Side-chain replacements in a minibinder designed against a phospholipid scramblase

The target is a phospholipid scramblase from Enterobius vermicularis.

Target sequence: MEAAVQEAELSTLLKDSNYTILLKDGFSMSDRLDEVMLEILGYDSKRLLSGTMIQGQGVVLTTNGNRSFMEVGVTDEPQITLGKIYGPNRTLLHTVEFDEKDGDYGYWNIMKNGEQFIRVEVKKLTKIMPCLSALFKCCLCMKGDQELSYYSRDGQSQIGRTAPGICRTGKNVIVYFQPIASTEERLALLGTSILFVIEVLYPQYAKWVRLGETF

Starting minibinder sequence: SYPPTEEEKEFIIEQLEEIFDEIMEDEDKKEQYIDNSNEVLKDYVKDTPEEKKVRKKIRRLVRMIRSGAKLKDKKKALRKLLKQIIKALQ

Computed backbone of the complex, before any changes:
């Protein structure tokens, strides 16, 4: 990754109301598959970003032109700090911290400069997607019973949501943005959704990332 | 929590309409959809007035599938069903 995405390009790439985080079908954790592990799909299902899992580090997102878009980093204590979100120049933008109020459900905080930037409610899925999955089960799969609701700093405005998606082409999660969500908020939500996928829904991926040289 | 925006709802519905097109092209998948519908009637949509509306729309679509209704008409019924599910189970 030799070059980074410019700030104007960030806004352009994140302009749609929703994005699919798709785990590659048939991916193996073998030593020869250190390439693309996930894709970010836009509204028309076109790949906008490729995610490469790097052992000992995290997930690096690149554009189709091989420009660095963002990085999502794992931590040594994922039960305290779920992960880190870096901008295109590997500038630390956010950490995602657990709030100790609830076990499987409750709250996370997306931090900026040591202060709460976005509050995350971790809640039980409504029956909508389980019902749709049951109706169309030949073509759908779902993992977990959680979804995320994201709120602005003051807690008054919902700015987005992350939920399991329709599983036609592989395991996926969809992040939804409200129109009022800023580019930085959208970046934070996308990074947090990737952490949700690799740390919560499919924790074998974060385990693989942590098995870098240091163990 | 709920509800999704109108854009989120439309995204979900459009994807399911595409899946439904595939289901309607395959007799085994049609039968599976009907079996799935009976399972949903049994397990999901029994309590509220909105859920009862879901039950009615499920049964209507199943009857349309069995009677060989036009795909266009089945998809209209499907879209109404999907919107009612989203409303009822939010």
């Amino acid at each position: 990754m030799e070059a980074a995405v410019q700030e104007a390009e960030l806004s352009t790439l994140l302009k749609d109301s929703n994005y699919t985080i798709l785990l590659k079908d048939g991916f193996s954790m073998s030593d020869r598959l250190d390439e693309v592990m996930l894709e970010i799909l836009g509204y028309d299902s076109k790949r906008l970003l490729s995610g490469t899992m790097i052992q000992g580090q995290g997930v690096v997102l690149t554009t189709n032109g091989n420009r660095s878009f963002m990085e999502v980093g794992v931590t040594d204590e994922p039960q305290i700090t779920l992960g880190k979100i870096y901008g295109p120049n590997r500038t630390l933008l956010h950490t995602v911290e657990f709030d100790e109020k609830d076990g499987d459900y409750g709250y996370w905080n997306i931090m900026k400069n040591g202060e709460q930037f976005i509050r995350v409610e971790v809640k039980k899925l409504t029956k909508i997607m389980p019902c749709l999955s049951a109706l169309f089960k030949c073509c759908l799969c779902m993992k977990g019973d959680q979804e995320l609701s994201y709120y602005s700093r003051d807690g008054q405005s919902q700015i987005g949501r992350t939920a399991p998606g329709i599983c036609r082409t592989g395991k996926n999660v969809i992040v939804y943005f409200q129109p009022i969500a800023s580019t930085e908020e959208r970046l934070a939500l996308l990074g947090t959704s990737i952490l949700f996928v690799i740390e919560v829904l499919y924790p074998q991926y974060a385990k693989w990332v942590r098995l870098g040289e240091t163990f | 929590s709920y509800p999704p925006t109108e854009e989120e709802k439309e995204f979900i519905i459009e994807q399911l309409e595409e899946i439904f097109d595939e289901i309607m092209e395959d007799e085994d998948k049609k039968e599976q959809y009907i079996d799935n519908s009976n399972e949903v009637l049994k397990d999901y949509v029994k309590d509220t007035p909105e859920e009862k509306k879901v039950r009615k729309k499920i049964r209507r679509l199943v009857r349309m599938i069995r009677s060989g209704a036009k795909l266009k008409d089945k998809k209209k019924a499907l879209r109404k069903l999907l919107k009612q599910i989203i409303k009822a189970l939010q």

All structures, and all gains, losses and neutral effects described here, are calculated estimates rather than measurements.

The first step applies p.Glu22Asp to the binder's first helix, where Glu22 lies against target Arg168 and forms a salt bridge with it. Predicted affinity decreases. Asp22 keeps the salt bridge but not the packing, suggesting that glutamate's extra methylene contributes alongside its charge. The starting design remains the parent, the best design so far on which each step builds.

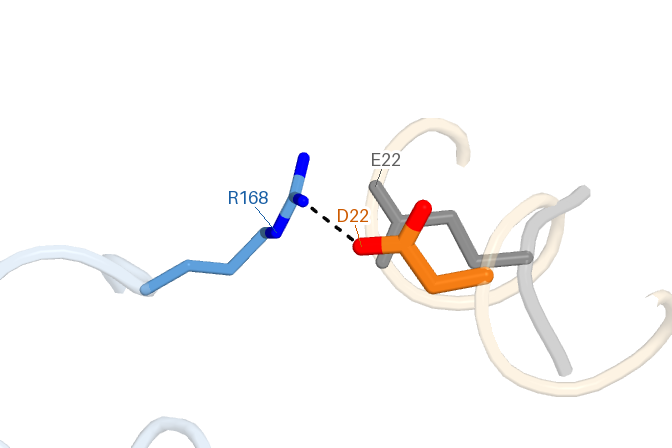
The p.Glu22Asp replacement beside target Arg168, with the old side chain in gray, the new one in orange and the target in blue. Only one of the repeated predictions is pictured each time, with dashes for its possible hydrogen bonds; only those that persist from model to model count as bonds in the text.

Step 2, p.Leu89Gln, alters a fourth-helix leucine that rests on target Lys127, Ile128 and Cys131. The result is a large predicted loss. Gln89 only grazes these residues, and binder Tyr44 loses contact with target Pro130 and Cys131. A polar amide is probably a poor match for this largely nonpolar surface.

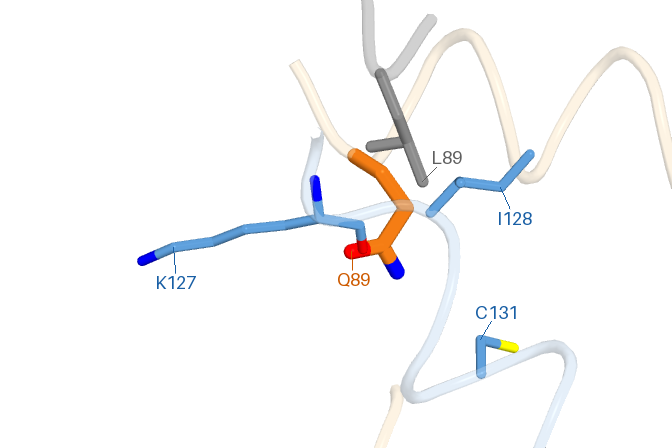
The p.Leu89Gln replacement with target Lys127, Ile128 and Cys131.

In the binder's second helix, Asn36 hydrogen-bonds to the backbone of target Leu135 and contacts Leu135 and Lys137. Step 3 introduces p.Asn36Ile, which the calculation strongly disfavors. The variant cannot be placed reliably on the target, so its contacts are unknown. Isoleucine's side chain cannot hydrogen-bond, which may account for part of the loss.

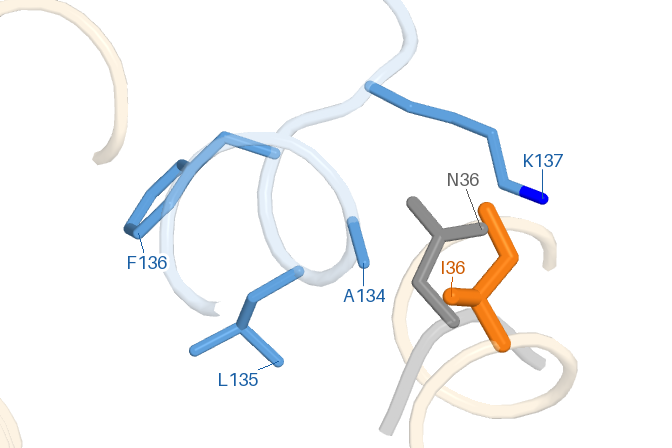
The p.Asn36Ile variant overlaid on the parent's pose, with target Ala134, Leu135, Phe136 and Lys137.

Step 4 makes p.Ile19Leu in the first helix, where the isoleucine meets target Cys139, Leu140 and Arg168. Predicted affinity is essentially unchanged. Leu19 trades Leu140 for Phe136 and keeps the other contacts, so either aliphatic shape appears to fit. The parent retains Ile19.

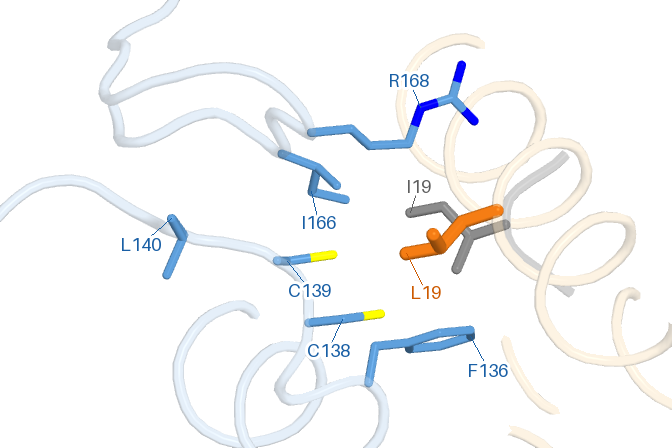
The p.Ile19Leu replacement with target Phe136, Cys139, Leu140 and Arg168.

Step 5 combines p.Glu14Thr and p.Phe20Met, at first-helix residues that lightly brush target Tyr43 and Phe136, respectively. The pair gives a predicted loss. Thr14 has no persistent partner, and although Met20 settles against Phe136, binder Ile85 loses target Cys131 and Leu132. The helices may sit differently, but neither replacement can be singled out.

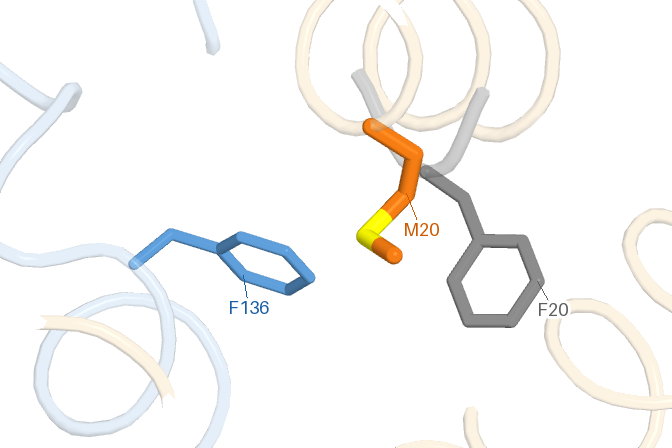
The p.Phe20Met replacement beside target Phe136.

Step 6, p.Tyr33Phe, removes the hydroxyl from a second-helix ring lying against target Leu135 and Phe136. Predicted affinity increases, and this variant becomes the parent. Phe33 has the same neighbors, so the contacts alone do not explain the gain. Plausibly, a polar hydroxyl is costly to bury in this hydrophobic setting.

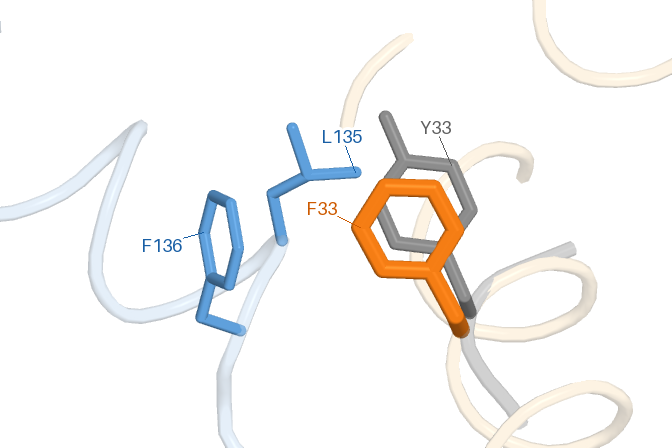
The p.Tyr33Phe replacement with target Leu135 and Phe136.

Step 7 pairs p.Asn38Gln with p.Leu89Phe. Asn38, in the second helix, has no lasting target contact, while Leu89 covers target Lys127, Ile128 and Cys131. The calculation favors the combination, and both replacements are carried forward. Gln38 also stays clear of the target, and Phe89 keeps the leucine's partners. The broader ring may cover them better, although its effect is not separated from that of Gln38.

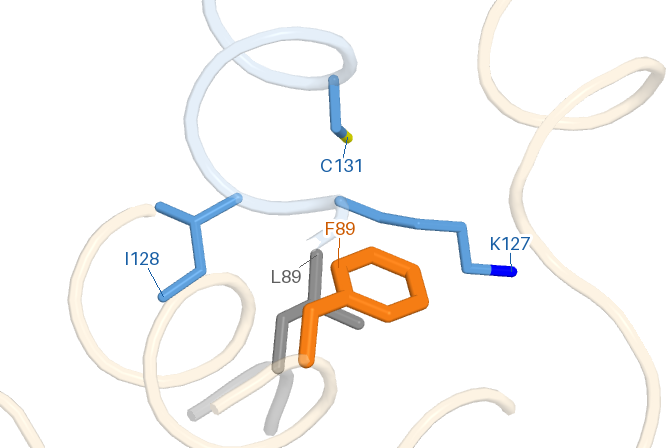
The p.Leu89Phe replacement with target Lys127, Ile128 and Cys131.

In the new parent, first-helix Ile12 sits loosely among target Met129, Leu132, Ile166 and Tyr176. Step 8 shortens it through p.Ile12Val, and predicted affinity decreases. Val12 contacts only Ile166, which binder Gln15 no longer reaches, and the backbone hydrogen bonds linking binder Tyr2 and Pro3 to target Arg161 disappear. The smaller side chain may underfill the space and shift its neighbors.

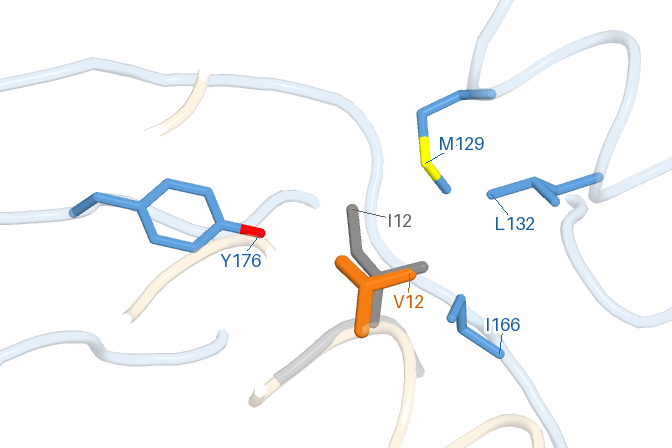
The p.Ile12Val replacement with target Met129, Leu132, Ile166 and Tyr176.

Step 9 introduces p.Asn36Asp and p.Ile85Tyr. Asn36 hydrogen-bonds to the target's Leu135 backbone, and fourth-helix Ile85 lies against target Cys131 and Leu132. A large predicted loss follows, with no dependable model of the complex. Aspartate lacks asparagine's hydrogen-bond donor, and tyrosine may be too bulky for its site. Either or both could be responsible.

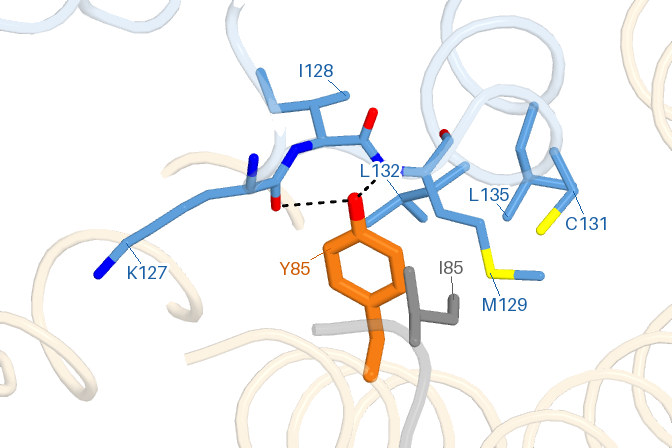
The p.Ile85Tyr replacement with target Ile128, Cys131, Leu132 and Leu135.

Step 10, p.Asn36Gly, removes the side chain that meets target Leu135 and Lys137. The replacement is disfavored by the calculation. Gly36 loses the hydrogen bond and only skims target Ala134, Leu135 and Lys137. The need for an amide donor would fit all the variants at this position. Glycine's milder penalty may reflect that it puts no unsuitable group in the amide's place.

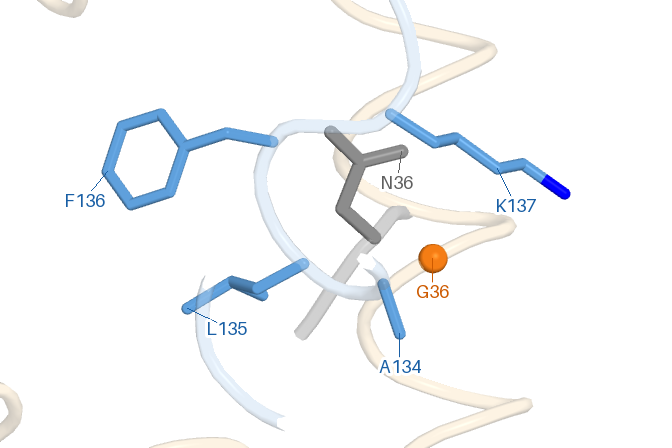
The p.Asn36Gly replacement with target Ala134, Leu135, Phe136 and Lys137.

Farther along the second helix, Tyr44 spans target Pro130, Cys131 and Ala134. With p.Tyr44Leu in step 11, predicted affinity decreases. Leu44 retains only Cys131, and a new salt bridge between binder Glu18 and target Arg168 does not offset the change. The long, flat ring seems better suited to covering this stretch of target helix.

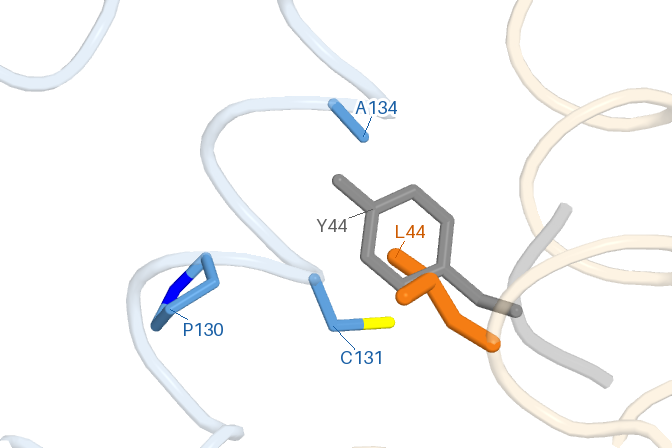
The p.Tyr44Leu replacement with target Pro130, Cys131 and Ala134.

Step 12 applies p.Ile19Glu to a residue that, in the current parent, contacts target Phe136 and Arg168. Predicted affinity decreases sharply. Glu19 stays against Phe136 and forms a salt bridge with Arg168. That pairing probably fails to repay the cost of stripping water from a carboxylate in a hydrophobic site, consistent with the earlier tolerance of leucine.

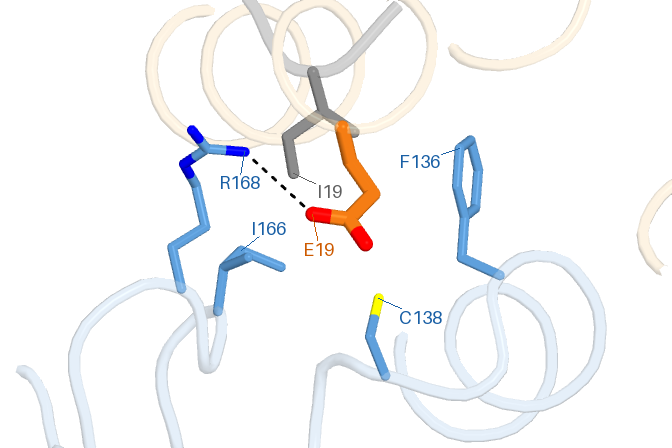
The p.Ile19Glu replacement with target Phe136, Cys138, Ile166 and Arg168.

Step 13, p.Phe89Val, replaces the ring covering target Lys127, Ile128 and Cys131. The predicted loss is large. Val89 keeps Lys127 and Ile128 but falls short of Cys131. Taken with the glutamine result, this suggests that the position needs reach as well as nonpolar character, both of which leucine and phenylalanine supply.

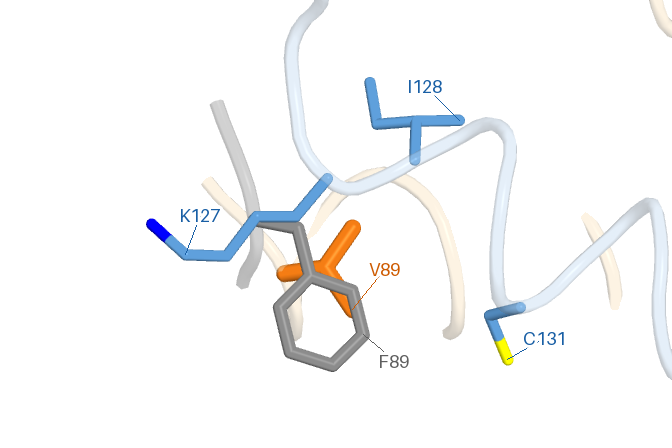
The p.Phe89Val replacement with target Lys127, Ile128 and Cys131.

Step 14 makes p.Phe33Leu, where the ring meets target Leu135 and Phe136. The calculated effect is neutral, and the parent keeps Phe33. Leu33 contacts only Leu135, and binder Leu82 also loses Phe136. An aromatic ring therefore seems dispensable here, and the advantage over tyrosine more likely comes from a fully nonpolar side chain.

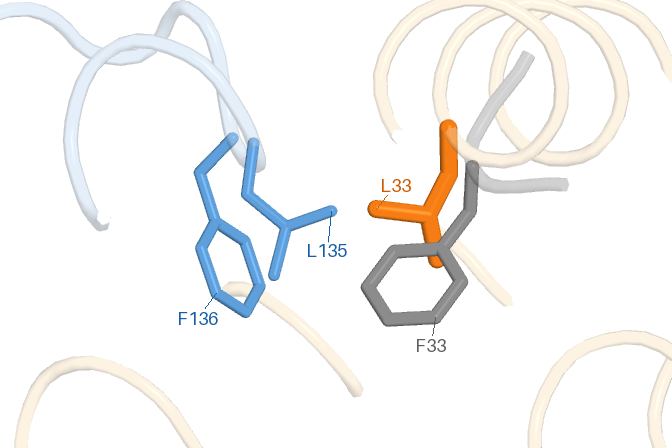
The p.Phe33Leu replacement with target Leu135 and Phe136.

First-helix Phe11 lies against target Asn18, Tyr43 and Ile174. Step 15 adds a hydroxyl through p.Phe11Tyr, giving a predicted loss. Tyr11 retains only Ile174, and the hydrogen bond from binder Glu14 to target Tyr43 is lost. The hydroxyl may lack room or a polar partner, displacing the ring.

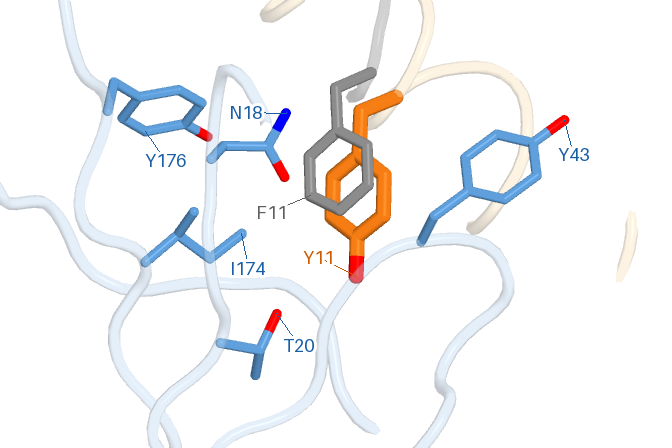
The p.Phe11Tyr replacement with target Asn18, Thr20, Tyr43, Ile174 and Tyr176.

Step 16, p.Gln90Lys, changes the binder's C-terminal residue, which makes only glancing contact with target Ile128. The calculation disfavors it. Lys90 is just as peripheral, so the contacts offer no clear explanation.

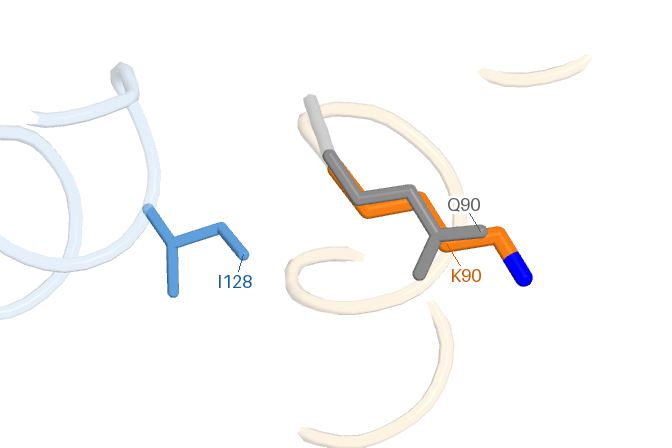
The p.Gln90Lys replacement beside target Ile128.

In the binder's N-terminal loop, Pro4 rests on target Ile128. Step 17 introduces p.Pro4Ala. Predicted affinity increases, and the variant becomes the parent. Ala4 only brushes target Arg161, but the loop rearranges. Binder Tyr2 and Pro3 give up their backbone hydrogen bonds with Arg161, while Tyr2 gains packing against target Leu125 and Met129 and a backbone hydrogen bond with Glu147. Removing proline's rigid ring probably lets the loop seat Tyr2 more effectively.

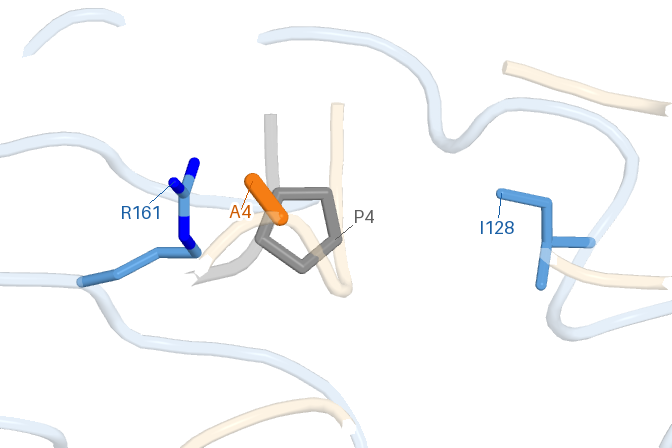
The p.Pro4Ala replacement with target Ile128 and Arg161.

Step 18 combines p.Glu7Asn and p.Ile19Tyr in the first helix. Glu7 hydrogen-bonds to target Ser17 and Asn18, and Ile19 now contacts target Phe136, Cys139, Leu140 and Arg168. The outcome is a large predicted loss. Asn7 scarcely reaches Ser17, Tyr19 keeps only Phe136 and Arg168, and binder Tyr2 leaves its new site. Both the lost hydrogen bonds and a poorly fitting ring could contribute, and their effects cannot be separated.

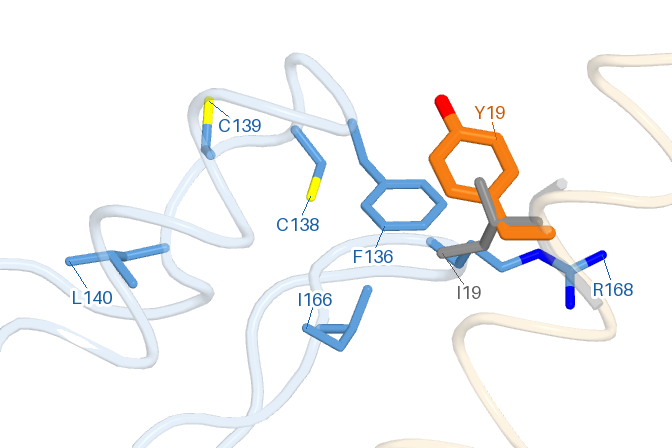
The p.Ile19Tyr replacement with target Phe136, Cys139, Leu140 and Arg168.

The best design is that of step 17, carrying p.Pro4Ala, p.Tyr33Phe, p.Asn38Gln and p.Leu89Phe. It shows a large predicted gain over the start, and its interface is modelled with confidence.

Final sequence: SYPATEEEKEFIIEQLEEIFDEIMEDEDKKEQFIDNSQEVLKDYVKDTPEEKKVRKKIRRLVRMIRSGAKLKDKKKALRKLLKQIIKAFQ

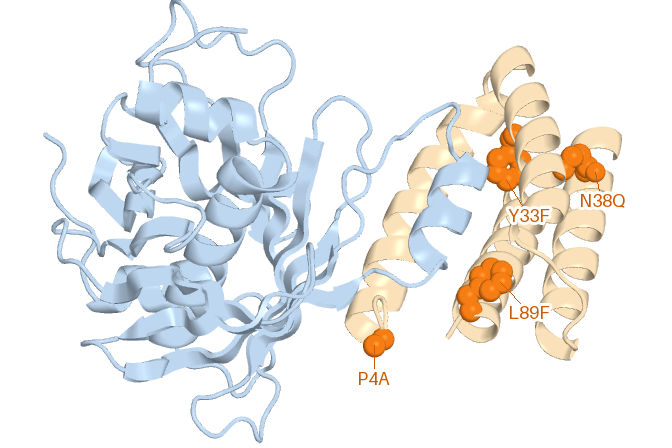
The final complex, with the target in pale blue, the binder in pale orange and side chains that differ from the start as orange spheres.

For this target, the predictions favor nonpolar coverage of the stretch from Ile128 to Leu140. On the binder, this means a large hydrophobe such as phenylalanine at position 89, tyrosine rather than leucine at 44, phenylalanine or leucine at 33, and isoleucine or leucine at 19. Binder Leu16, Ile23, Val40, Leu82 and Ile86 add to this surface in the model but are untested, and Ile85 is changed only in combination. Toward target Ile166 and Ile174, binder Ile12 and Phe11 are preferred, and alanine at position 4 appears to let Tyr2 reach target Leu125 and Met129.

Among the binder's polar residues, the calculations favor Asn36 for its hydrogen bond to the target's Leu135 backbone and the full length of Glu22 against target Arg168. Binder Glu7, Glu8 and Glu39 also pair with target Ser17 and Asn18, Arg161, and Lys137, respectively, though none is tested alone. The predictions argue against replacing Asn36, shortening the side chains at 12, 22, 44 or 89, adding a ring hydroxyl at 11 or 33, and placing lysine at 90. They also strongly disfavor glutamine at 89 and glutamate at 19, even though the latter gains a salt bridge.